Interviewer: This site on a bacterial DUF4440 domain-containing protein mixes aromatic and aliphatic side chains with polar loops and charged groups. How does a nanobody cover the greasy parts while satisfying the polar ones?

The target sequence is: MSARDFINAYETALGTQNWASVAPLISEQAIVIFSNGALHAGKDAVRTAYERNFQAIQNETYQISNVRWLSETADSASYVFEFHWSGFIEGQPASGSGRGTTVLAREGNHWRLVGEHLGPKT

The starting nanobody is: EVQLVESGGGLVQPGGSLTLSCAASNFTIIFFAMAWYRQAPGKKRELVAGIYIDGRTNYMDSVKGRFTISRDNAKNSVYLQMNSLRAEDTAVYYCAAELEFIPGFRRWGQGTLVTVSS

Folding the sequences together gives this model.
Amino acid sequence: MSARDFINAYETALGTQNWASVAPLISEQAIVIFSNGALHAGKDAVRTAYERNFQAIQNETYQISNVRWLSETADSASYVFEFHWSGFIEGQPASGSGRGTTVLAREGNHWRLVGEHLGPKT
Amino acid sequence: EVQLVESGGGLVQPGGSLTLSCAASNFTIIFFAMAWYRQAPGKKRELVAGIYIDGRTNYMDSVKGRFTISRDNAKNSVYLQMNSLRAEDTAVYYCAAELEFIPGFRRWGQGTLVTVSS
């Protein structure tokens, strides 16, 4: 499985809104920074943060586009991307978009997210 | 519909204290970052204090040590304790709810006026 296959797997896993689907893609030592600047270090903190987001947004779709690879080696990769989401918050339609940077590392036979920083487009 | 209702504003002398409250209805704050903003006449609205979902806080420099933001998820409410008030703290104060993960959602209250004057 290549680092490039990770993007589709991650997008699909997030679409389930189920941590069990996302967890295999996340490193034990992952650090994720949300669009509001909140930093979550380690897989347990990342899990808690993702599960809260899954509860905040009903029927969320999350699409990754405009991927630009910064590096891609046998054991590490990084890319910049745009994202768009839509869903429902307390029964009302909501949506937004932004940009992100994701860093991957190969851990054994699996590519896993080790870092991600999300933010607004402007 | 989602509503945030601020209360606790009023007239206070310099050096005094006020506690602002923000009660949410028709949504639960447990899944959102909460913040207090303020807007003085003729000025842009600015972030005063924020509190993340996990309770970590941030403050603008001029209020650090004087203001304390807190959240009570059981009461679905957010508070701003304001001590050692100064004339420059005079503003309409707004409560806001925001997503942490991704941008595109923010809801404002209608505001409560704080006036610091002799």

Designer: We can compare each variant with the parent sequence, meaning the best design so far. Nothing is measured in a lab: structures and outcomes alike are computed predictions. All mutations are in the binder, and numbering runs sequentially along each chain, without an antibody scheme.

Interviewer: Take p.Asn26Val with p.Phe101Ile. In CDR1, Asn26 grazes target Glu90. In CDR3, Phe101 rests against target Phe34, Asn53 and Leu118, and its backbone hydrogen-bonds to Ser35.

Designer: Predicted affinity is much lower, with no reliable binding pose. Isoleucine branches close to the backbone and may fit poorly there, but the two mutations cannot be separated.

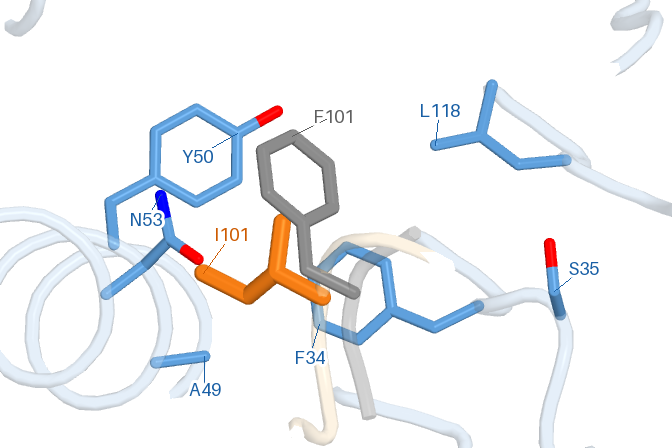
Binder p.Phe101Ile near target Phe34, Ser35, Asn53 and Leu118, with the old side chain gray, the new one orange and target residues blue. These views use one predicted model apiece and draw its polar contacts as dashes; the text counts only contacts that most of the models share.

Interviewer: What about p.Asn26Gly with p.Tyr52Asn? Asn26 is at the edge of target Glu90, while Tyr52 in CDR2 lies against target Asn36 and Ala38.

Designer: This variant has far lower predicted affinity and cannot be placed with confidence. Glycine might loosen CDR1, and asparagine offers less surface than tyrosine, but either mutation's share is unknown.

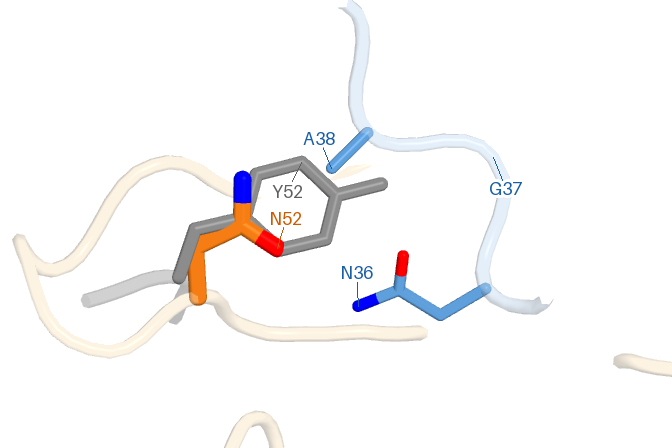
Binder p.Tyr52Asn beside target Asn36, Gly37 and Ala38.

Interviewer: In CDR3, Ile102 meets a hydrophobic cluster of target Ile57, Phe83 and Trp85. What does p.Ile102Pro do?

Designer: It lowers predicted affinity. Proline keeps target Ile57 and Trp85 but loses Phe83. The neighbouring binder backbone also changes: Glu100 loses its hydrogen bond to target Asn36, and Phe101 loses those to Ser35 while gaining one to Asn53. Proline's ring probably distorts the loop.

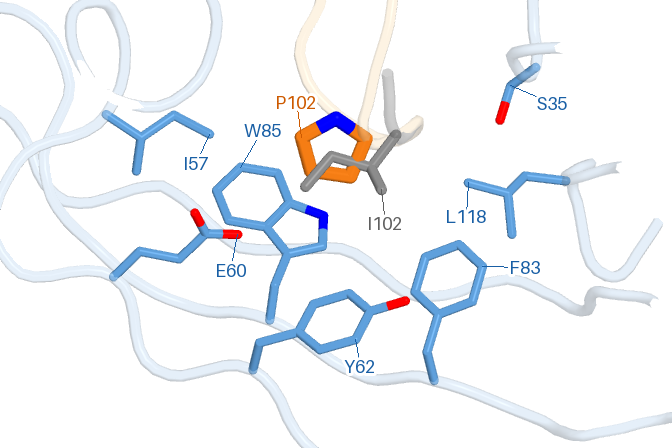
Binder p.Ile102Pro among target Ser35, Ile57, Phe83 and Trp85.

Interviewer: And p.Tyr52Asp alone, replacing the ring that covers target Asn36 and Ala38?

Designer: Predicted affinity is much lower, and no dependable pose emerges. Trading that ring for a short, charged group that is costly to remove from water is a plausible cause.

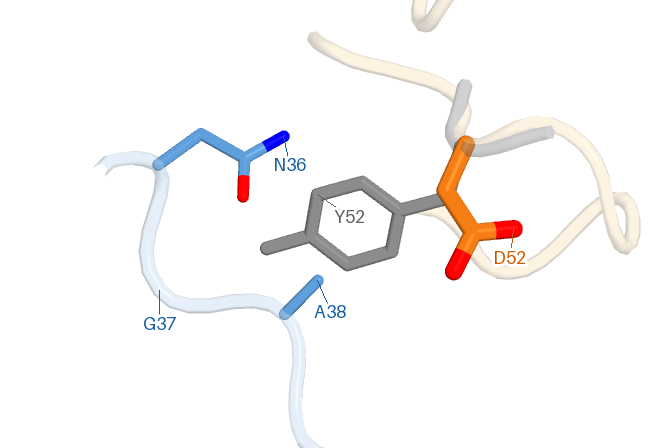
Binder p.Tyr52Asp next to target Asn36, Gly37 and Ala38.

Interviewer: In CDR1, Phe27 contacts target Glu90, and Phe31 lies on the target helix at Gln55 and Ala56. How do p.Phe27Asn and p.Phe31His fare?

Designer: Together they give lower predicted affinity, and the binder's placement is uncertain. Both make a hydrophobic side chain polar, which may weaken packing at either spot.

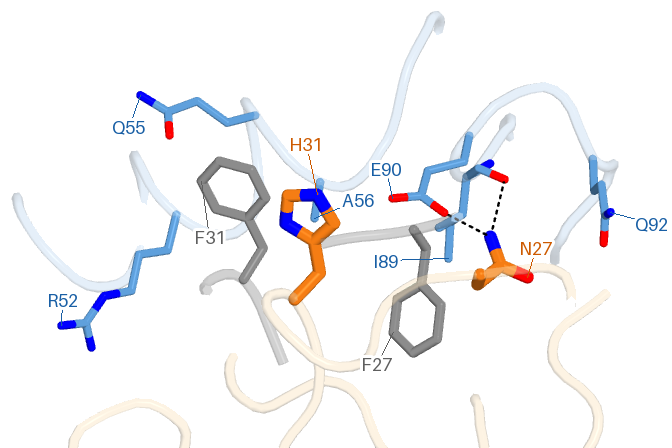
Binder p.Phe27Asn and p.Phe31His with target Gln55, Ala56 and Glu90.

Interviewer: Consider p.Phe101Met, where the ring sits among target Phe34, Asn53 and Leu118.

Designer: Predicted affinity is much higher, and this becomes the parent sequence. Met101 retains those contacts and the backbone bonds to target Ser35, and also reaches Tyr50. Elsewhere, binder Val2 now meets target Glu90, and binder Phe32 meets target Ala56. A flexible, unbranched chain probably follows this pocket better than a rigid ring or branched isoleucine.

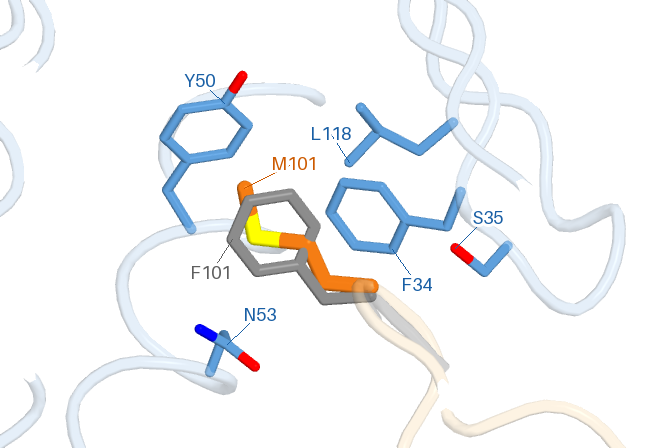
Binder p.Phe101Met among target Phe34, Ser35, Tyr50, Asn53 and Leu118.

Interviewer: What of p.Thr28Ser with p.Ile53Ala? Thr28 in CDR1 only brushes target Glu90, and Ile53 in CDR2 leans on target Arg52.

Designer: The pair has higher predicted affinity, so both join the parent sequence. Each smaller residue keeps its partner. Binder Glu100 gains a hydrogen bond to target Asn36, while binder Pro103 loses contact with target Ser35. Less bulk beside the arginine may let the loops settle, though neither mutation can take sole credit.

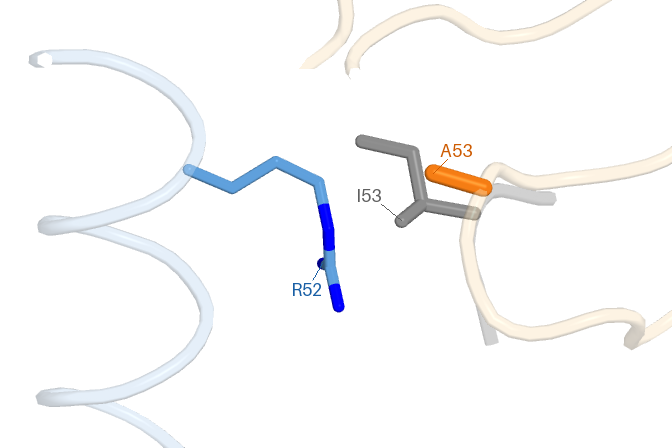
Binder p.Ile53Ala beside target Arg52.

Interviewer: Binder Glu100 now touches target Phe34, hydrogen-bonds with Ser35 and Asn36, and forms a salt bridge with Arg52. What happens with p.Glu100Gln?

Designer: Predicted affinity falls far below that of the parent sequence, leaving no trustworthy pose. Glutamine is similar in size but neutral, which suggests that the negative charge matters here.

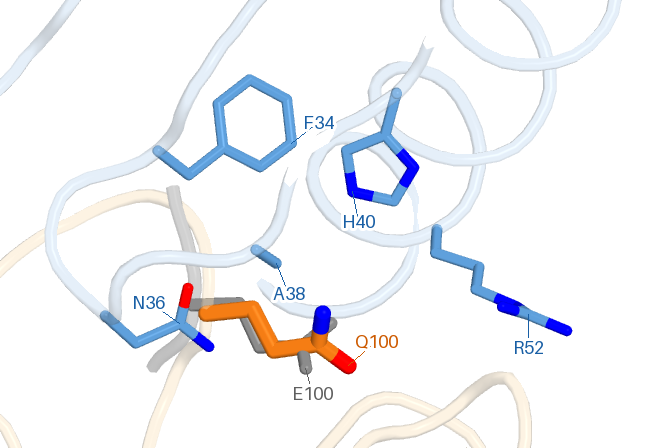
Binder p.Glu100Gln near target Phe34, Asn36 and Arg52.

Interviewer: How about p.Asp54Asn with p.Leu99Ile? Asp54 in CDR2 skims target His40 and Arg52, while Leu99 in CDR3 nestles against target Ile57, Trp85 and Ile89.

Designer: The result is much lower predicted affinity. Both new residues keep the same partners. Binder Arg56 loses its hydrogen bond to the backbone of target Leu39, and binder Pro103 regains target Ser35. Lost charge or altered branching may contribute, but these contacts hardly explain so large a drop.

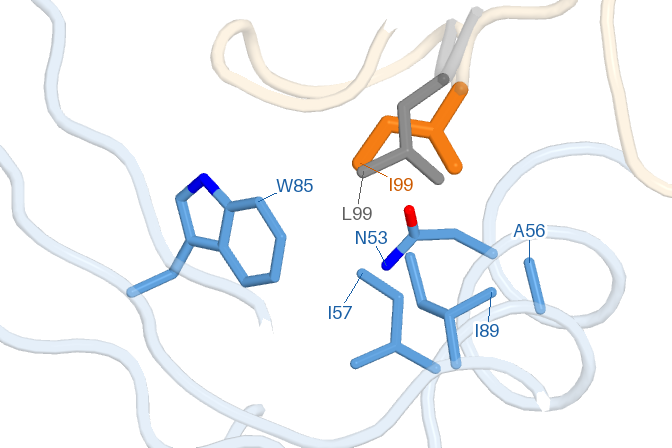
Binder p.Leu99Ile against target Ile57, Trp85 and Ile89.

Interviewer: Suppose p.Glu100Tyr comes with p.Phe105Leu. Glu100 pairs with target Asn36 and Arg52, and Phe105 in CDR3 covers target Ile89.

Designer: Predicted affinity is far lower, with no convincing arrangement of the complex. Losing the charge could be enough, as the glutamine variant suggests, so leucine's own effect stays unknown.

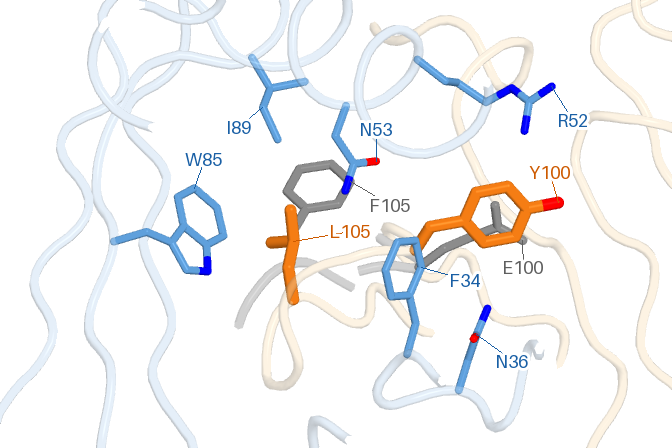
Binder p.Glu100Tyr and p.Phe105Leu with target Asn36, Arg52, Trp85 and Ile89.

Interviewer: And p.Leu99Asp with p.Phe105Ser? Both original residues touch target Ile89, and Leu99 also meets target Ile57 and Trp85.

Designer: That combination makes predicted affinity much lower and leaves the pose unresolved. A carboxylate and a small hydroxyl group are probably poor partners for this hydrophobic patch.

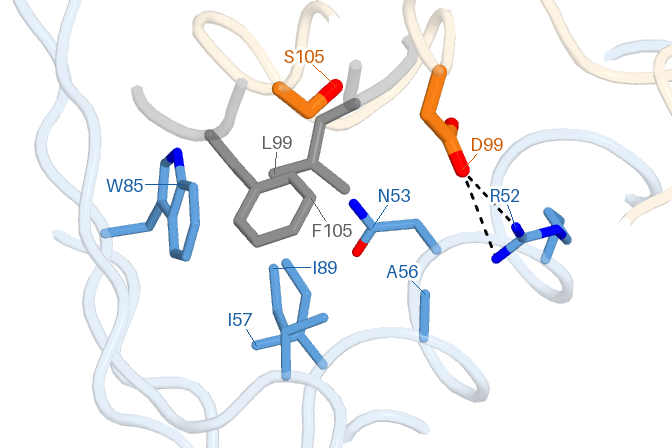
Binder p.Leu99Asp and p.Phe105Ser near target Ile57, Trp85 and Ile89.

Interviewer: Binder Phe32 in CDR1 contacts target Ala56 and Ile89, and binder Ala53 contacts target Arg52. What follows from p.Phe32Tyr with p.Ala53Ile?

Designer: Much lower predicted affinity, without a reliable pose. Earlier parent sequences accommodate Ile53, so suspicion leans toward tyrosine's hydroxyl in a nonpolar spot, although this variant does not isolate it.

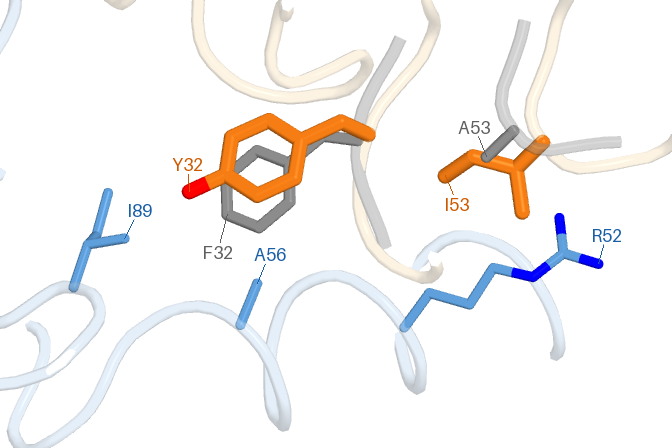
Binder p.Phe32Tyr and p.Ala53Ile with target Arg52, Ala56 and Ile89.

Interviewer: What does p.Leu99Phe do alone, where leucine meets target Ile57, Trp85 and Ile89?

Designer: Predicted affinity is far lower. The ring keeps target Ile57 but exchanges Trp85 and Ile89 for Asn53 and Ala56. Binder Phe32 loses target Ala56, binder Ile102 loses target Ile57, and binder Glu100 loses a hydrogen bond to target Asn36. The ring seems too bulky for leucine's place and unsettles its neighbours.

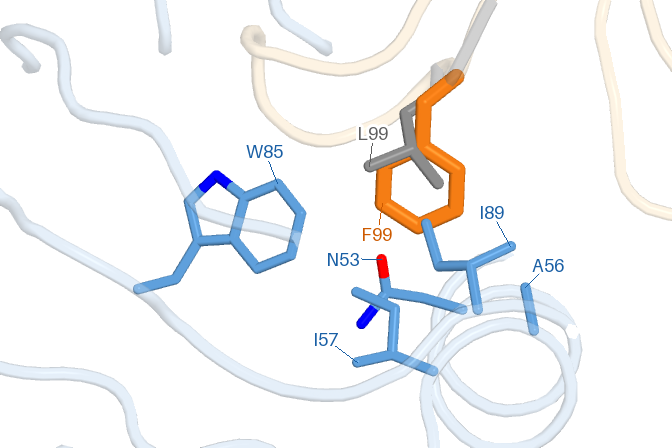
Binder p.Leu99Phe among target Asn53, Ala56, Ile57, Trp85 and Ile89.

Interviewer: Take p.Asn26Phe with p.Phe32Trp. Asn26 scarcely reaches target Glu90, while Phe32 sits against target Ala56 and Ile89.

Designer: Here predicted affinity is much lower, and the binding geometry is uncertain. Tryptophan may be too large for that space. However, every variant that changes Asn26 also loses ground, so that mutation cannot be assumed harmless.

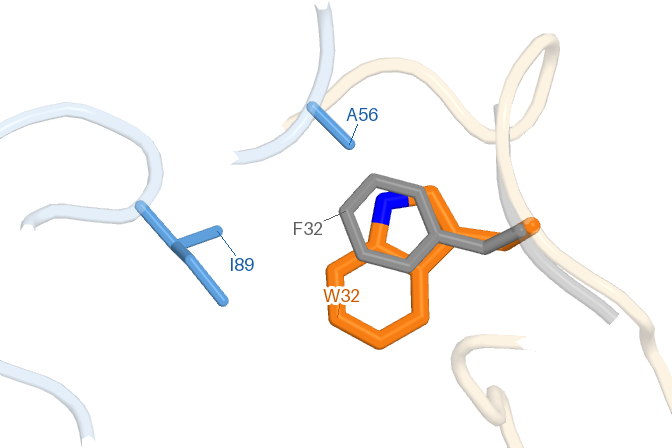
Binder p.Phe32Trp beside target Ala56 and Ile89.

Interviewer: What about p.Tyr52Asn with p.Ile102Met? Tyr52 lies on target Asn36 and Ala38 and now hydrogen-bonds to the former's backbone. Binder Ile102 contacts target Ile57, Phe83 and Trp85.

Designer: Predicted affinity is higher, and both mutations enter the parent sequence. Asn52 hydrogen-bonds to target Asn36, while Met102 keeps target Phe83 and Trp85 and trades Ile57 for Tyr62. Binder Pro103 regains target Ser35, and binder Glu100 loses a hydrogen bond to target Asn36 but keeps its backbone pairing.

Methionine may suit the aromatic cluster, though its contribution is not isolated. Asn52 is tolerated here, so its earlier result may reflect p.Asn26Gly or the different surrounding sequence.

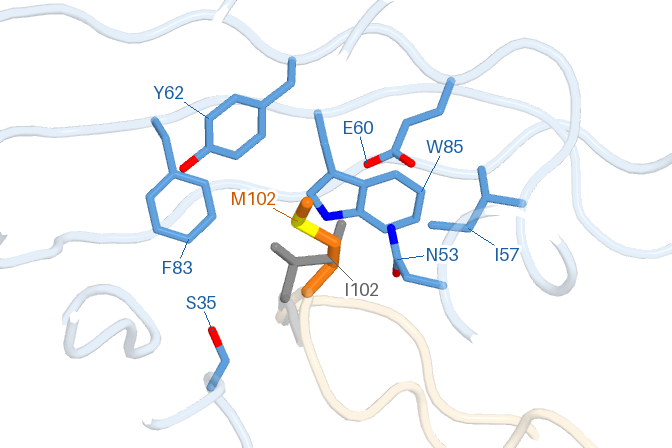
Binder p.Ile102Met among target Ile57, Tyr62, Phe83 and Trp85.

Interviewer: And p.Phe31Asp with p.Glu100Ser? Phe31 now rests on target Arg52, Gln55 and Ala56, while Glu100 runs alongside target Ser35 and Asn36.

Designer: This variant's predicted affinity is much lower, and no clear pose results. Losing the ring against the helix, the glutamate side chain or both could account for it.

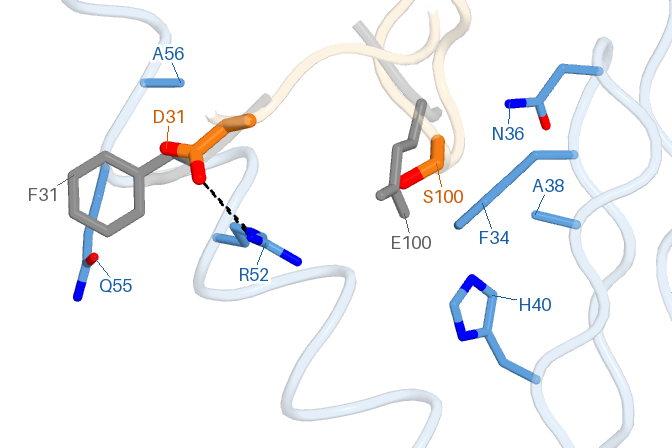
Binder p.Phe31Asp and p.Glu100Ser with target Asn36, Arg52, Gln55 and Ala56.

Interviewer: Which design ranks highest overall?

Designer: The one carrying p.Thr28Ser, p.Tyr52Asn, p.Ile53Ala, p.Phe101Met and p.Ile102Met. Its predicted affinity is much higher than the starting nanobody's, and its interface is confidently modelled.

Its sequence is: EVQLVESGGGLVQPGGSLTLSCAASNFSIIFFAMAWYRQAPGKKRELVAGINADGRTNYMDSVKGRFTISRDNAKNSVYLQMNSLRAEDTAVYYCAAELEMMPGFRRWGQGTLVTVSS

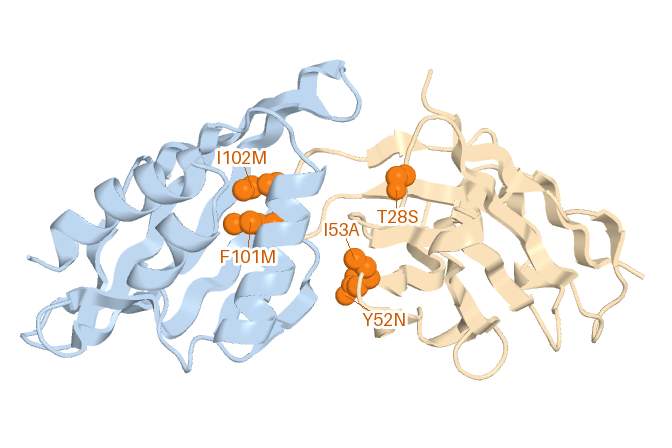
The whole final complex, with the target pale blue, the binder pale orange and side chains that differ from the start as orange spheres.

Interviewer: So what does this target want from a binder?

Designer: The predictions favor a CDR3 that pairs its backbone with target Ser35 and Asn36 while fitting hydrophobic side chains around them. Single mutations support leucine at binder position 99, negatively charged glutamate at 100 and flexible methionine at 101. Binder Met102, Pro103 and Phe105 cover the patch around target Phe83, Trp85 and Ile89.

With less certainty, since the evidence comes from paired mutations, they favor phenylalanines at binder positions 31 and 32, a neutral hydrogen-bonding residue at 52 and a small one at 53. Binder Arg56 adds hydrogen bonds to target Leu39 and His40.

In the binder, they disfavor proline at 102, aspartate at 52, an aromatic ring at 99 and loss of the charge at 100. Enlarging Phe32 or putting polar groups against the target's hydrophobic patch also looks unfavorable.